Side-chain preferences of an antibody modelled against a Chryseobacterium DUF3781 protein

The target is a DUF3781 domain-containing protein from Chryseobacterium, possibly represented here by a single domain. Its site consists of strands bearing hydrophobic side chains, bordered by acidic loops and an N-terminal segment with a short helix.

Target sequence: MKKNSNTSPELIALTGKTKKEIISILGNKYSENPEGSMIYATRIFFTTKKMFIIFNDHDIVEIVYTE

Starting antibody Fv: VH: QVQLVQSGAEVKKPGASVKVSCKASGYKRSNRLINWVRQAPGQGLEWMGWIIASIGPTDYAQKVQGRVTMTADTSTSTAYMDLRSLRSDDTAVYYCARGRARNGGFALDVWGQGTTVTVSS VL: DIVMTQTPLSLSVTPGQPASISCKSSQSLLNIKGVNLLYWYLQKPGQPPQLLIYEASNRASGVPDRFSGSGSGTDFTLKISRVEAEDVGIYYCMQSLGMLATFGQGTKVEIK

Predicted complex (target, then binder):
């Protein structure tokens, strides 16, 4: 499985944004884990690919990781 | 105030495994890009890899790929580094360090106290 | 792997005098956002390393302004404008391009 964390222009562009800004860009169809990371899911055939939006202690996106 | 506290010193024989722990405290929201860095006696720093503790993904330095497993337990805020098939040249101080990710890279801005691992017959 | 080469490997400085450490990478550390992913650390005797400079030129919190970083691409410099006794230790550069890291071999700074 290929790893993609903060390495592509699109993923790097999402770092440094607030939750509101992420919702403005990616929409409001997301779930949250207990630590407050946002999870966007995209279905490809019978496989779900997830994008994780991980915030720092100042509520700013620090890491974006895709499966 | 973020702190990383590591498990105590280990003495091992060649061929054994070692598992070092790193407990994090002082986080409001847990971004835990936990890195592992080792330093052989009298030598420089060698990066071993990281784990994104909150979700589990890892990346390892090529030199240790295949012998290392990094894990995390979010319920205890503890990261682990398991190094297998130990050799005498694995003798080193092992550090955990918090990665602060920014602009597609990371800085290591908080370091644990280090764990001495000695591998000798 | 990106190779990081430091010069000199050892430096003996009269207190109050400047010091300069070079770090060269085998490939450009300038990423697609125009940021140099280059970092400096100091390891004082008997201590873990500590972050001094991030992204080539930004001082970490609590780091005195006598420390400065400069450079771009493949060539980077750490300068200490006036070396003090507490600056003794080993200085390392590190790169983190592609979320992978390598360190330079270190520069030992001592007072003569």
């Amino acid at each position: 499985m290929k790893k993609n964390s903060n390495t592509s222009p699109e993923l790097i562009a999402l770092t440094g944004k607030t939750k509101k800004e992420i919702i403005s860009i990616l929409g409001n169809k997301y779930s949250e884990n207990p630590e407050g990371s946002m999870i966007y899911a995209t279905r490809i055939f019978f496989t779900t690919k997830k994008m994780f939006i991980i915030f720092n202690d100042h509520d700013i996106v620090e890491i974006v990781y895709t499966e | 105030q973020v702190q990383l506290v590591q498990s105590g010193a280990e003495v091992k024989k060649p061929g054994a495994s070692v598992k070092v722990s790193c407990k994090a405290s002082g986080y409001k929201r847990s971004n835990r890009l936990i890195n592992w860095v080792r330093q052989a006696p009298g030598q420089g720093l060698e990066w071993m890899g990281w784990i994104i503790a909150s979700i589990g993904p890892t990346d390892y330095a090529q030199k240790v790929q295949g012998r290392v497993t990094m894990t995390a337990d979010t319920s205890t805020s503890t990261a682990y580094m398991d190094l297998r098939s130990l050799r005498s040249d694995d003798t080193a101080v092992y550090y955990c360090a918090r990665g602060r990710a920014r602009n597609g890279g990371f800085a290591l801005d908080v370091w644990g106290q280090g764990t001495t691992v000695t591998v000798s017959s | 792997d990106i190779v990081m080469t430091q010069t000199p490997l050892s430096l003996s400085v009269t207190p109050g005098q400047p010091a300069s450490i070079s770090c060269k990478s085998s490939q450009s550390l300038l990423n697609i956002k125009g940021v140099n992913l280059l970092y400096w650390y100091l390891q004082k005797p008997g201590q873990p390393p500590q972050l001094l400079i991030y992204e080539a030129s930004n001082r970490a919190s609590g780091v005195p302004d006598r420390f400065s970083g400069s450079g771009s691409g493949t060539d980077f410099t750490l300068k200490i404008s006036r070396v003090e006794a507490e600056d003794v230790g080993i200085y390392y550069c590190m790169q983190s391009l592609g979320m992978l890291a390598t360190f330079g071999q270190g520069t030992k700074v001592e007072i003569k």

All structures and outcomes are computed, with effects on binding predicted from modelled interfaces rather than measured. Numbering is sequential along each chain and follows no antibody scheme. Binder residues are labelled heavy or light, and all others belong to the target. Each candidate is made from, and compared with, the template, the best design so far.

The first candidate, heavy I55W with heavy R100Y, ranks lower. In CDR-H2, heavy Ile55 rests against target Phe52, Ile54 and Tyr65, whereas tryptophan leaves Tyr65 and reaches the polar Asn33 and Ser37. Heavy position 100 only grazes Glu62 either way, so a poor fit of the larger ring at heavy 55 is the likelier cause.

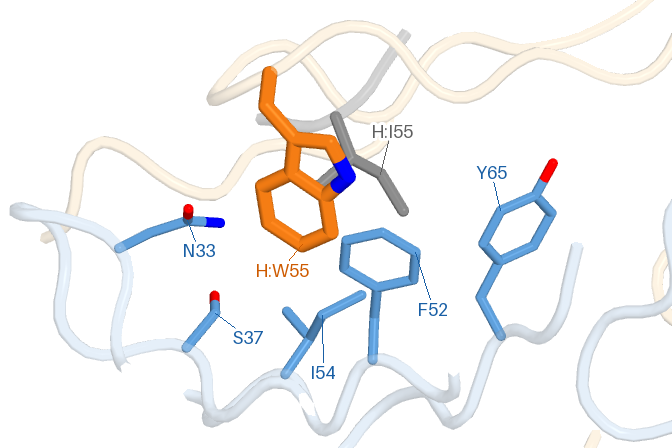
Heavy I55W beside target Asn33, Ser37, Phe52, Ile54 and Tyr65, with the old side chain gray, the new one orange and target residues blue. These views use one predicted model apiece and draw its polar contacts as dashes; a bond that most other predictions lack is treated as absent in the text.

Heavy N31L with light I32W ranks about level, leaving the template unchanged. The leucine in CDR-H1 loses the asparagine's contact with target Ile54, which heavy Arg32 picks up. In CDR-L1, tryptophan covers the same helix residues as isoleucine, Pro9 and Ile12, with no evident return on its bulk.

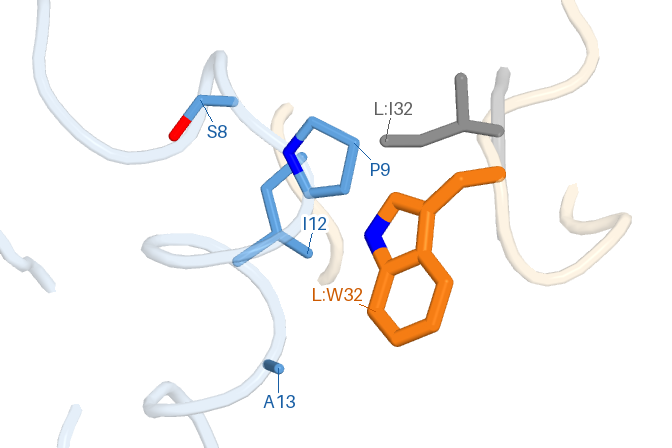
Light I32W beside target Ser8, Pro9, Ile12 and Ala13.

Pairing heavy A101V with light G98Q also leaves the rank much the same, and neither is kept. Valine in CDR-H3 preserves alanine's backbone hydrogen bond to target Glu62 and its contact with Ile63. The glutamine in CDR-L3 gains a backbone hydrogen bond to Asn4, while heavy Asp59 parts from Lys3.

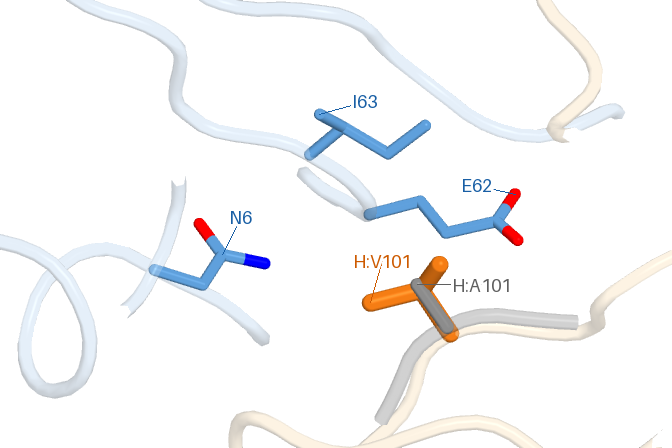
Heavy A101V beside target Asn6, Glu62 and Ile63.

The candidate carrying heavy R32P and P57K ranks higher and becomes the template. Heavy Pro57 touches only target Tyr65, but lysine lies along both Phe52 and Tyr65 and forms a salt bridge with Glu67. A hydrocarbon stem with a charged tip plausibly suits this aromatic patch and its acidic edge. Heavy position 32 has no stable contact before or after, although proline may contribute by stiffening the loop.

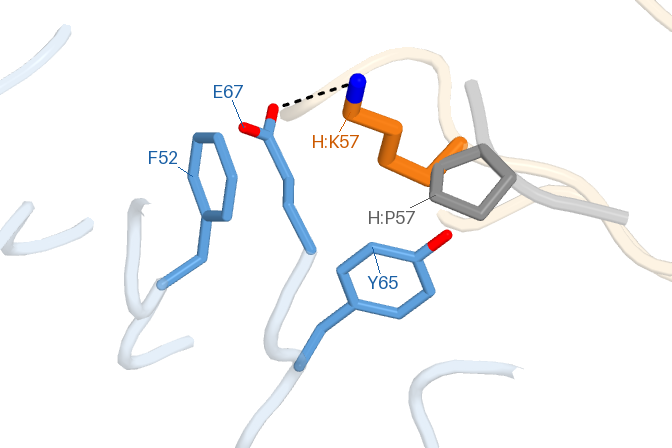
Heavy P57K beside target Phe52, Tyr65 and Glu67.

With heavy R29T and W50A, the design ranks lower. Heavy Arg29 lies against target Phe55, hydrogen-bonds with Asn56 and Asp57, and pairs its charge with Asp59, and threonine keeps none of this. Alanine likewise loses the contact of heavy Trp50 with Tyr65. The binder shifts on the target, and either loss could be responsible.

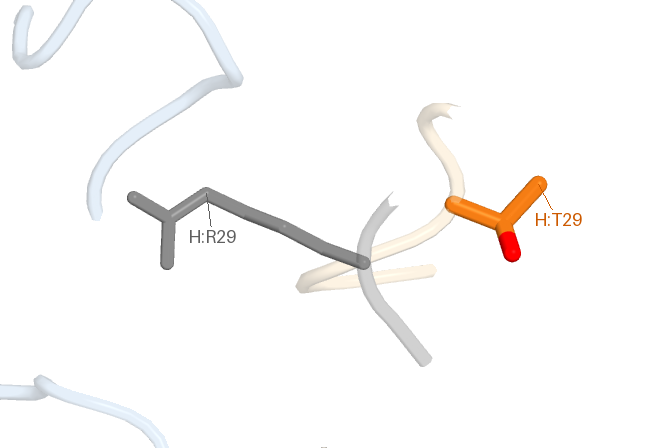
Heavy R29T, with the old binder laid onto the new pose and no target residue near enough to draw.

Heavy I55V combined with heavy A101Y ranks far lower. The candidate cannot be placed reliably on the target, so its contacts are unknown. Valine may cover less of the Phe52, Ile54 and Tyr65 patch, or tyrosine may be too large for alanine's place against Glu62 and Ile63.

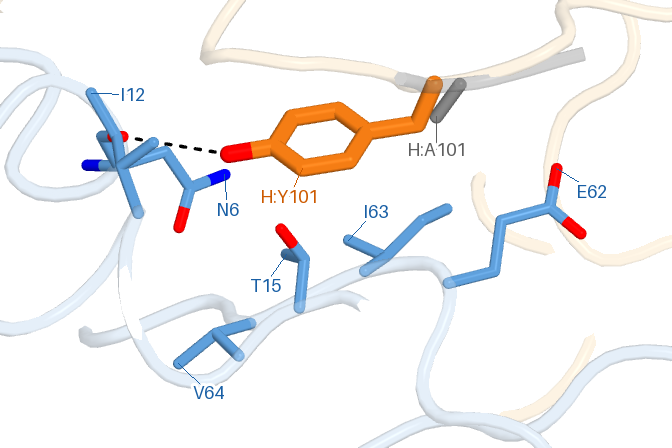
Heavy A101Y beside target Asn6, Ile12, Thr15, Glu62, Ile63 and Val64.

Heavy A101V, now with light K33V, ranks higher, and both edits enter the template. Heavy Val101 retains the contacts of alanine. Light Lys33 meets only target Ile12, whereas valine meets Pro9 too, offering a compact nonpolar surface to the nonpolar side of the helix. Since the earlier pair containing heavy A101V is neutral, the light edit is the likelier contributor, though it is not tested alone.

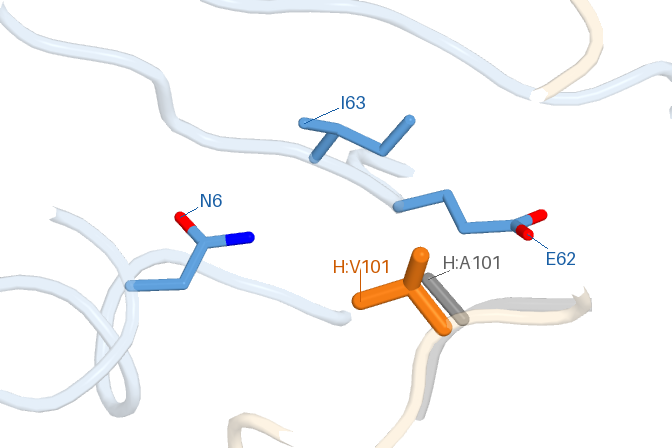
Heavy A101V with target Asn6, Glu62 and Ile63 around it.

Introducing heavy T58D and V101L gives a candidate that ranks lower. Leucine keeps the bond to target Glu62 and extends to Asn6, but heavy Leu33 loses Ile63, perhaps through crowding. Heavy position 58 has no lasting contact in either form, though aspartate adds negative charge to a binder facing an acidic site.

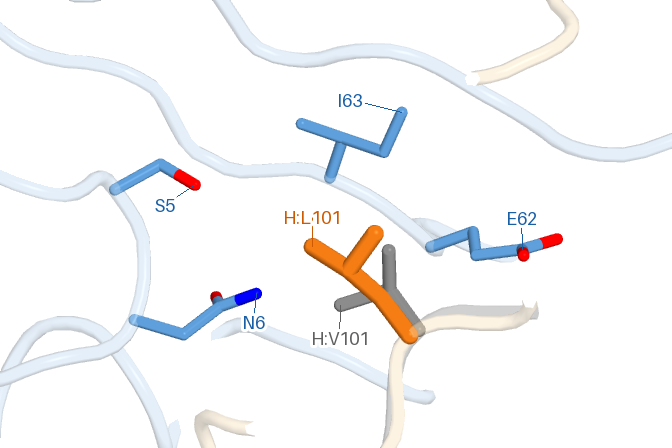
Heavy V101L beside target Ser5, Asn6, Glu62 and Ile63.

The pair heavy R29H and K57W ranks far lower. No dependable binding arrangement emerges. The edits remove the positive side chains that pair with target Asp59 and Glu67, and rigid, largely uncharged rings probably cannot stand in for them.

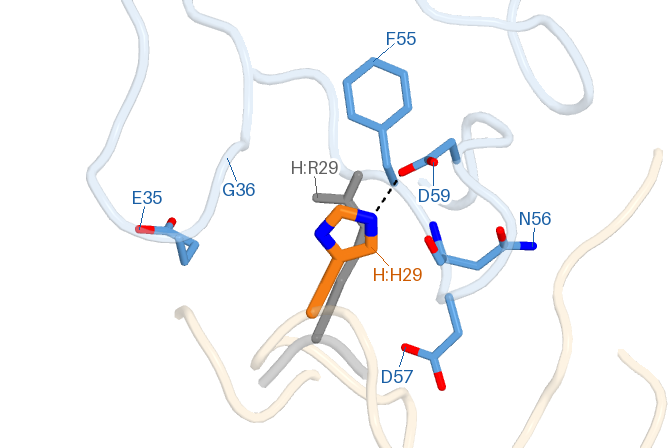
Heavy R29H beside target Glu35, Phe55, Asn56, Asp57 and Asp59.

Heavy S54N with heavy N103Y ranks lower. Asparagine keeps serine's backbone hydrogen bond to target Asn33 but moves from Glu35 to Ile54, and heavy Ser30 loses its bond to Glu35. The tyrosine, like the residue it replaces, only skims the target. A looser hold on the Glu35 loop may explain the decline.

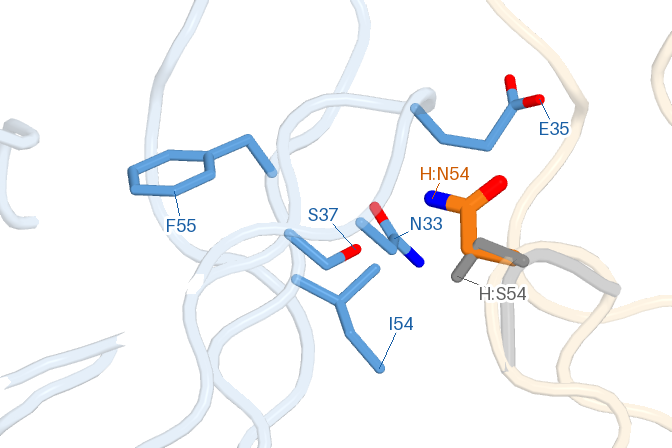
Heavy S54N beside target Asn33, Glu35, Ser37, Ile54 and Phe55.

When heavy D59E accompanies heavy V101I, the candidate ranks far lower. Glutamate makes fuller contact with target Lys2, but isoleucine retains only Ile63 and loses valine's backbone hydrogen bond to Glu62. Heavy Leu33 again leaves Ile63, and heavy Ser54 loses its bond to Asn33. As with leucine, extra bulk at heavy 101 may disturb its surroundings.

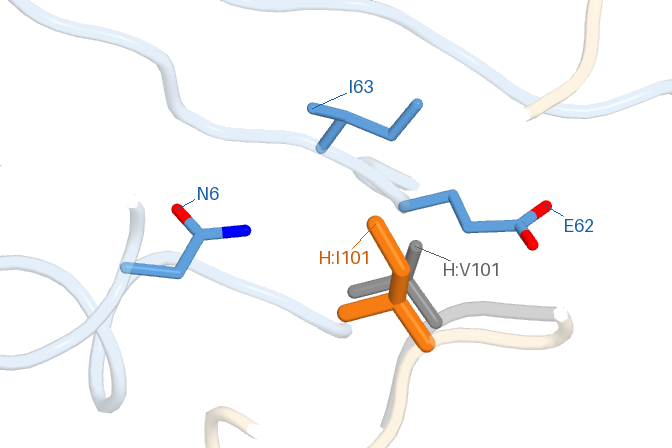
Heavy V101I beside target Asn6, Glu62 and Ile63.

Heavy N31L, this time with light I32V, ranks higher and supplies the new template. The contacts do not explain the gain: heavy position 31 has no consistent partner before or after, and light Val32 sits against target Pro9 just as isoleucine does.

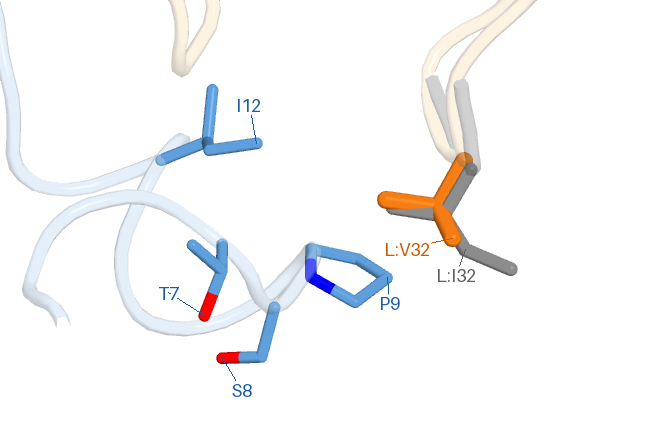
Light I32V beside target Thr7, Ser8, Pro9 and Ile12.

Heavy P32G and light G98Q together rank about level and are not retained. In this template, heavy Pro32 lies against target Asn56, Glu62 and Ile63, contacts that glycine gives up. Compensation may come from the glutamine's backbone hydrogen bond to Asn4 and from new salt bridges, heavy Lys28 to Asp59 and heavy Arg100 to Glu62.

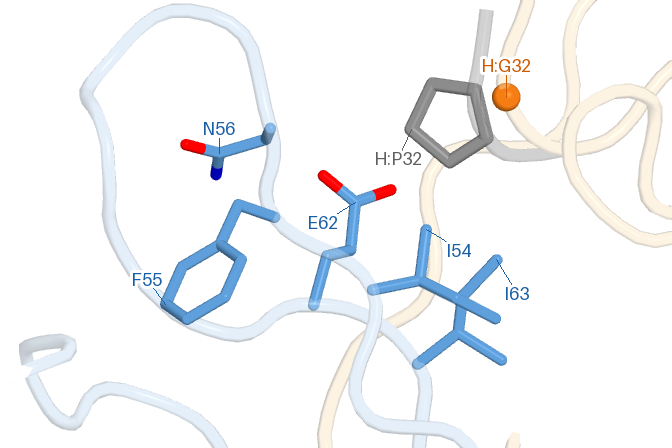
Heavy P32G beside target Ile54, Phe55, Asn56, Glu62 and Ile63.

The candidate with heavy R29V and K57I ranks lower. Valine loses all the arginine's contacts, and neighbouring heavy Lys28 lets go of target Asp57. Isoleucine keeps Tyr65 but not Phe52 or Glu67. Heavy Arg98 and heavy Arg100 form new salt bridges, which apparently do not make up the loss.

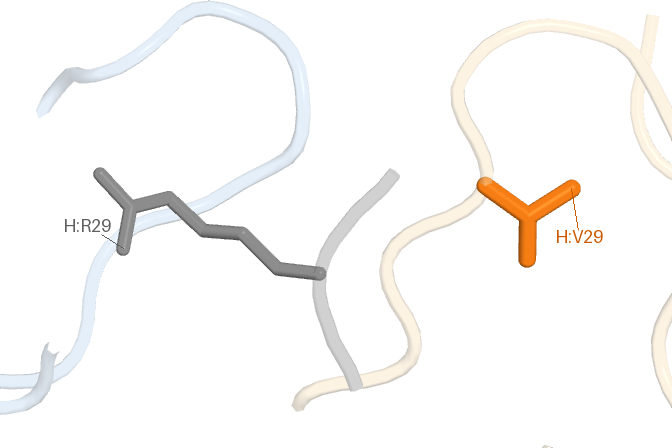
Heavy R29V, with the old binder laid onto the new pose and no target residue near enough to draw.

Heavy Y27I with heavy K57S makes little difference to the rank, so the template stands. Isoleucine loses tyrosine's hydrogen bond to the backbone of target Asp57, and serine keeps only Tyr65, while heavy Arg100 gains a salt bridge with Glu62. The Glu67 bridge thus appears dispensable here, which points to the loss of heavy Arg29 as the likelier problem in the preceding candidate.

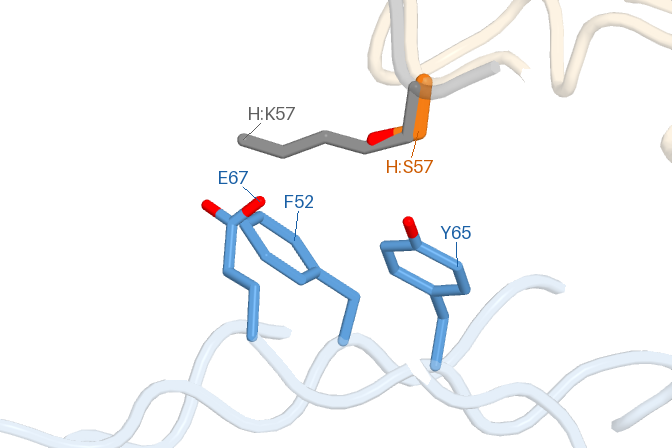
Heavy K57S beside target Phe52, Tyr65 and Glu67.

Combining heavy K57L with light G98Q yields a design that ranks far lower. Leucine stays on target Tyr65 but trades Phe52 and Glu67 for Lys2, and the glutamine merely brushes Thr7. Heavy Ile52 also loses Tyr65, and heavy Leu33 loses Ile63. Because serine is tolerated at heavy 57, disturbed packing is a more plausible cause than lost charge alone.

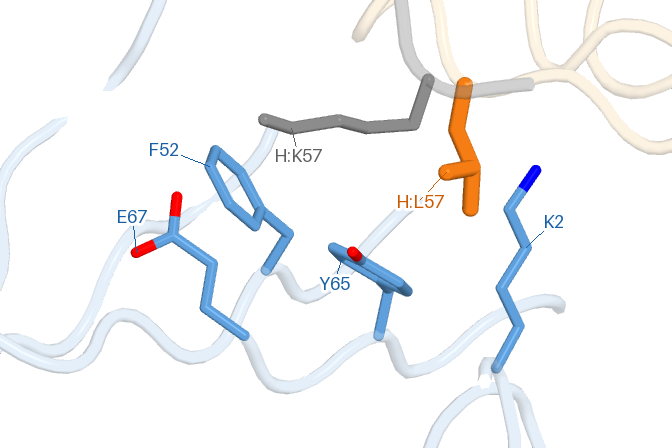
Heavy K57L beside target Lys2, Phe52, Tyr65 and Glu67.

The best design overall is the twelfth candidate, which carries heavy N31L, R32P, P57K and A101V with light I32V and K33V. It ranks far higher than the start, and its interface is predicted with confidence.

Final sequence: VH: QVQLVQSGAEVKKPGASVKVSCKASGYKRSLPLINWVRQAPGQGLEWMGWIIASIGKTDYAQKVQGRVTMTADTSTSTAYMDLRSLRSDDTAVYYCARGRVRNGGFALDVWGQGTTVTVSS VL: DIVMTQTPLSLSVTPGQPASISCKSSQSLLNVVGVNLLYWYLQKPGQPPQLLIYEASNRASGVPDRFSGSGSGTDFTLKISRVEAEDVGIYYCMQSLGMLATFGQGTKVEIK

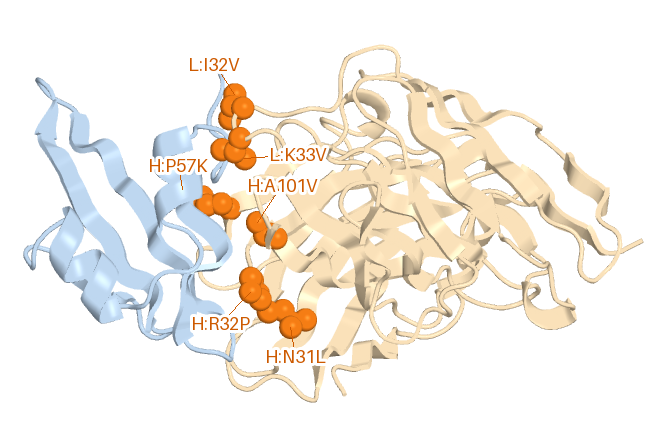
The final complex, with the target pale blue, the binder pale orange and side chains that differ from the start as orange spheres.

The predictions favor a binder that covers the target's hydrophobic strands with medium-sized aliphatic side chains: heavy Ile52 and heavy Ile55 over Phe52, Ile54 and Tyr65, and heavy Leu33 on Ile63. At the acidic edge they favor arginine at heavy 29, paired with Asp59, since every candidate replacing it ranks lower. Heavy 54 appears to suit a small polar serine near Asn33 and Glu35. Heavy 57 suits lysine reaching Glu67, although serine is tolerated. Heavy 101 fares best as alanine or valine with its backbone bonded to Glu62, and valines at light 32 and 33 suit the helix at Pro9 and Ile12.

The predictions argue against anything larger than valine at heavy 101, tryptophan or valine at heavy 55, and large nonpolar replacements for heavy Lys57. Because every candidate carries paired edits, these preferences for single positions remain inferences.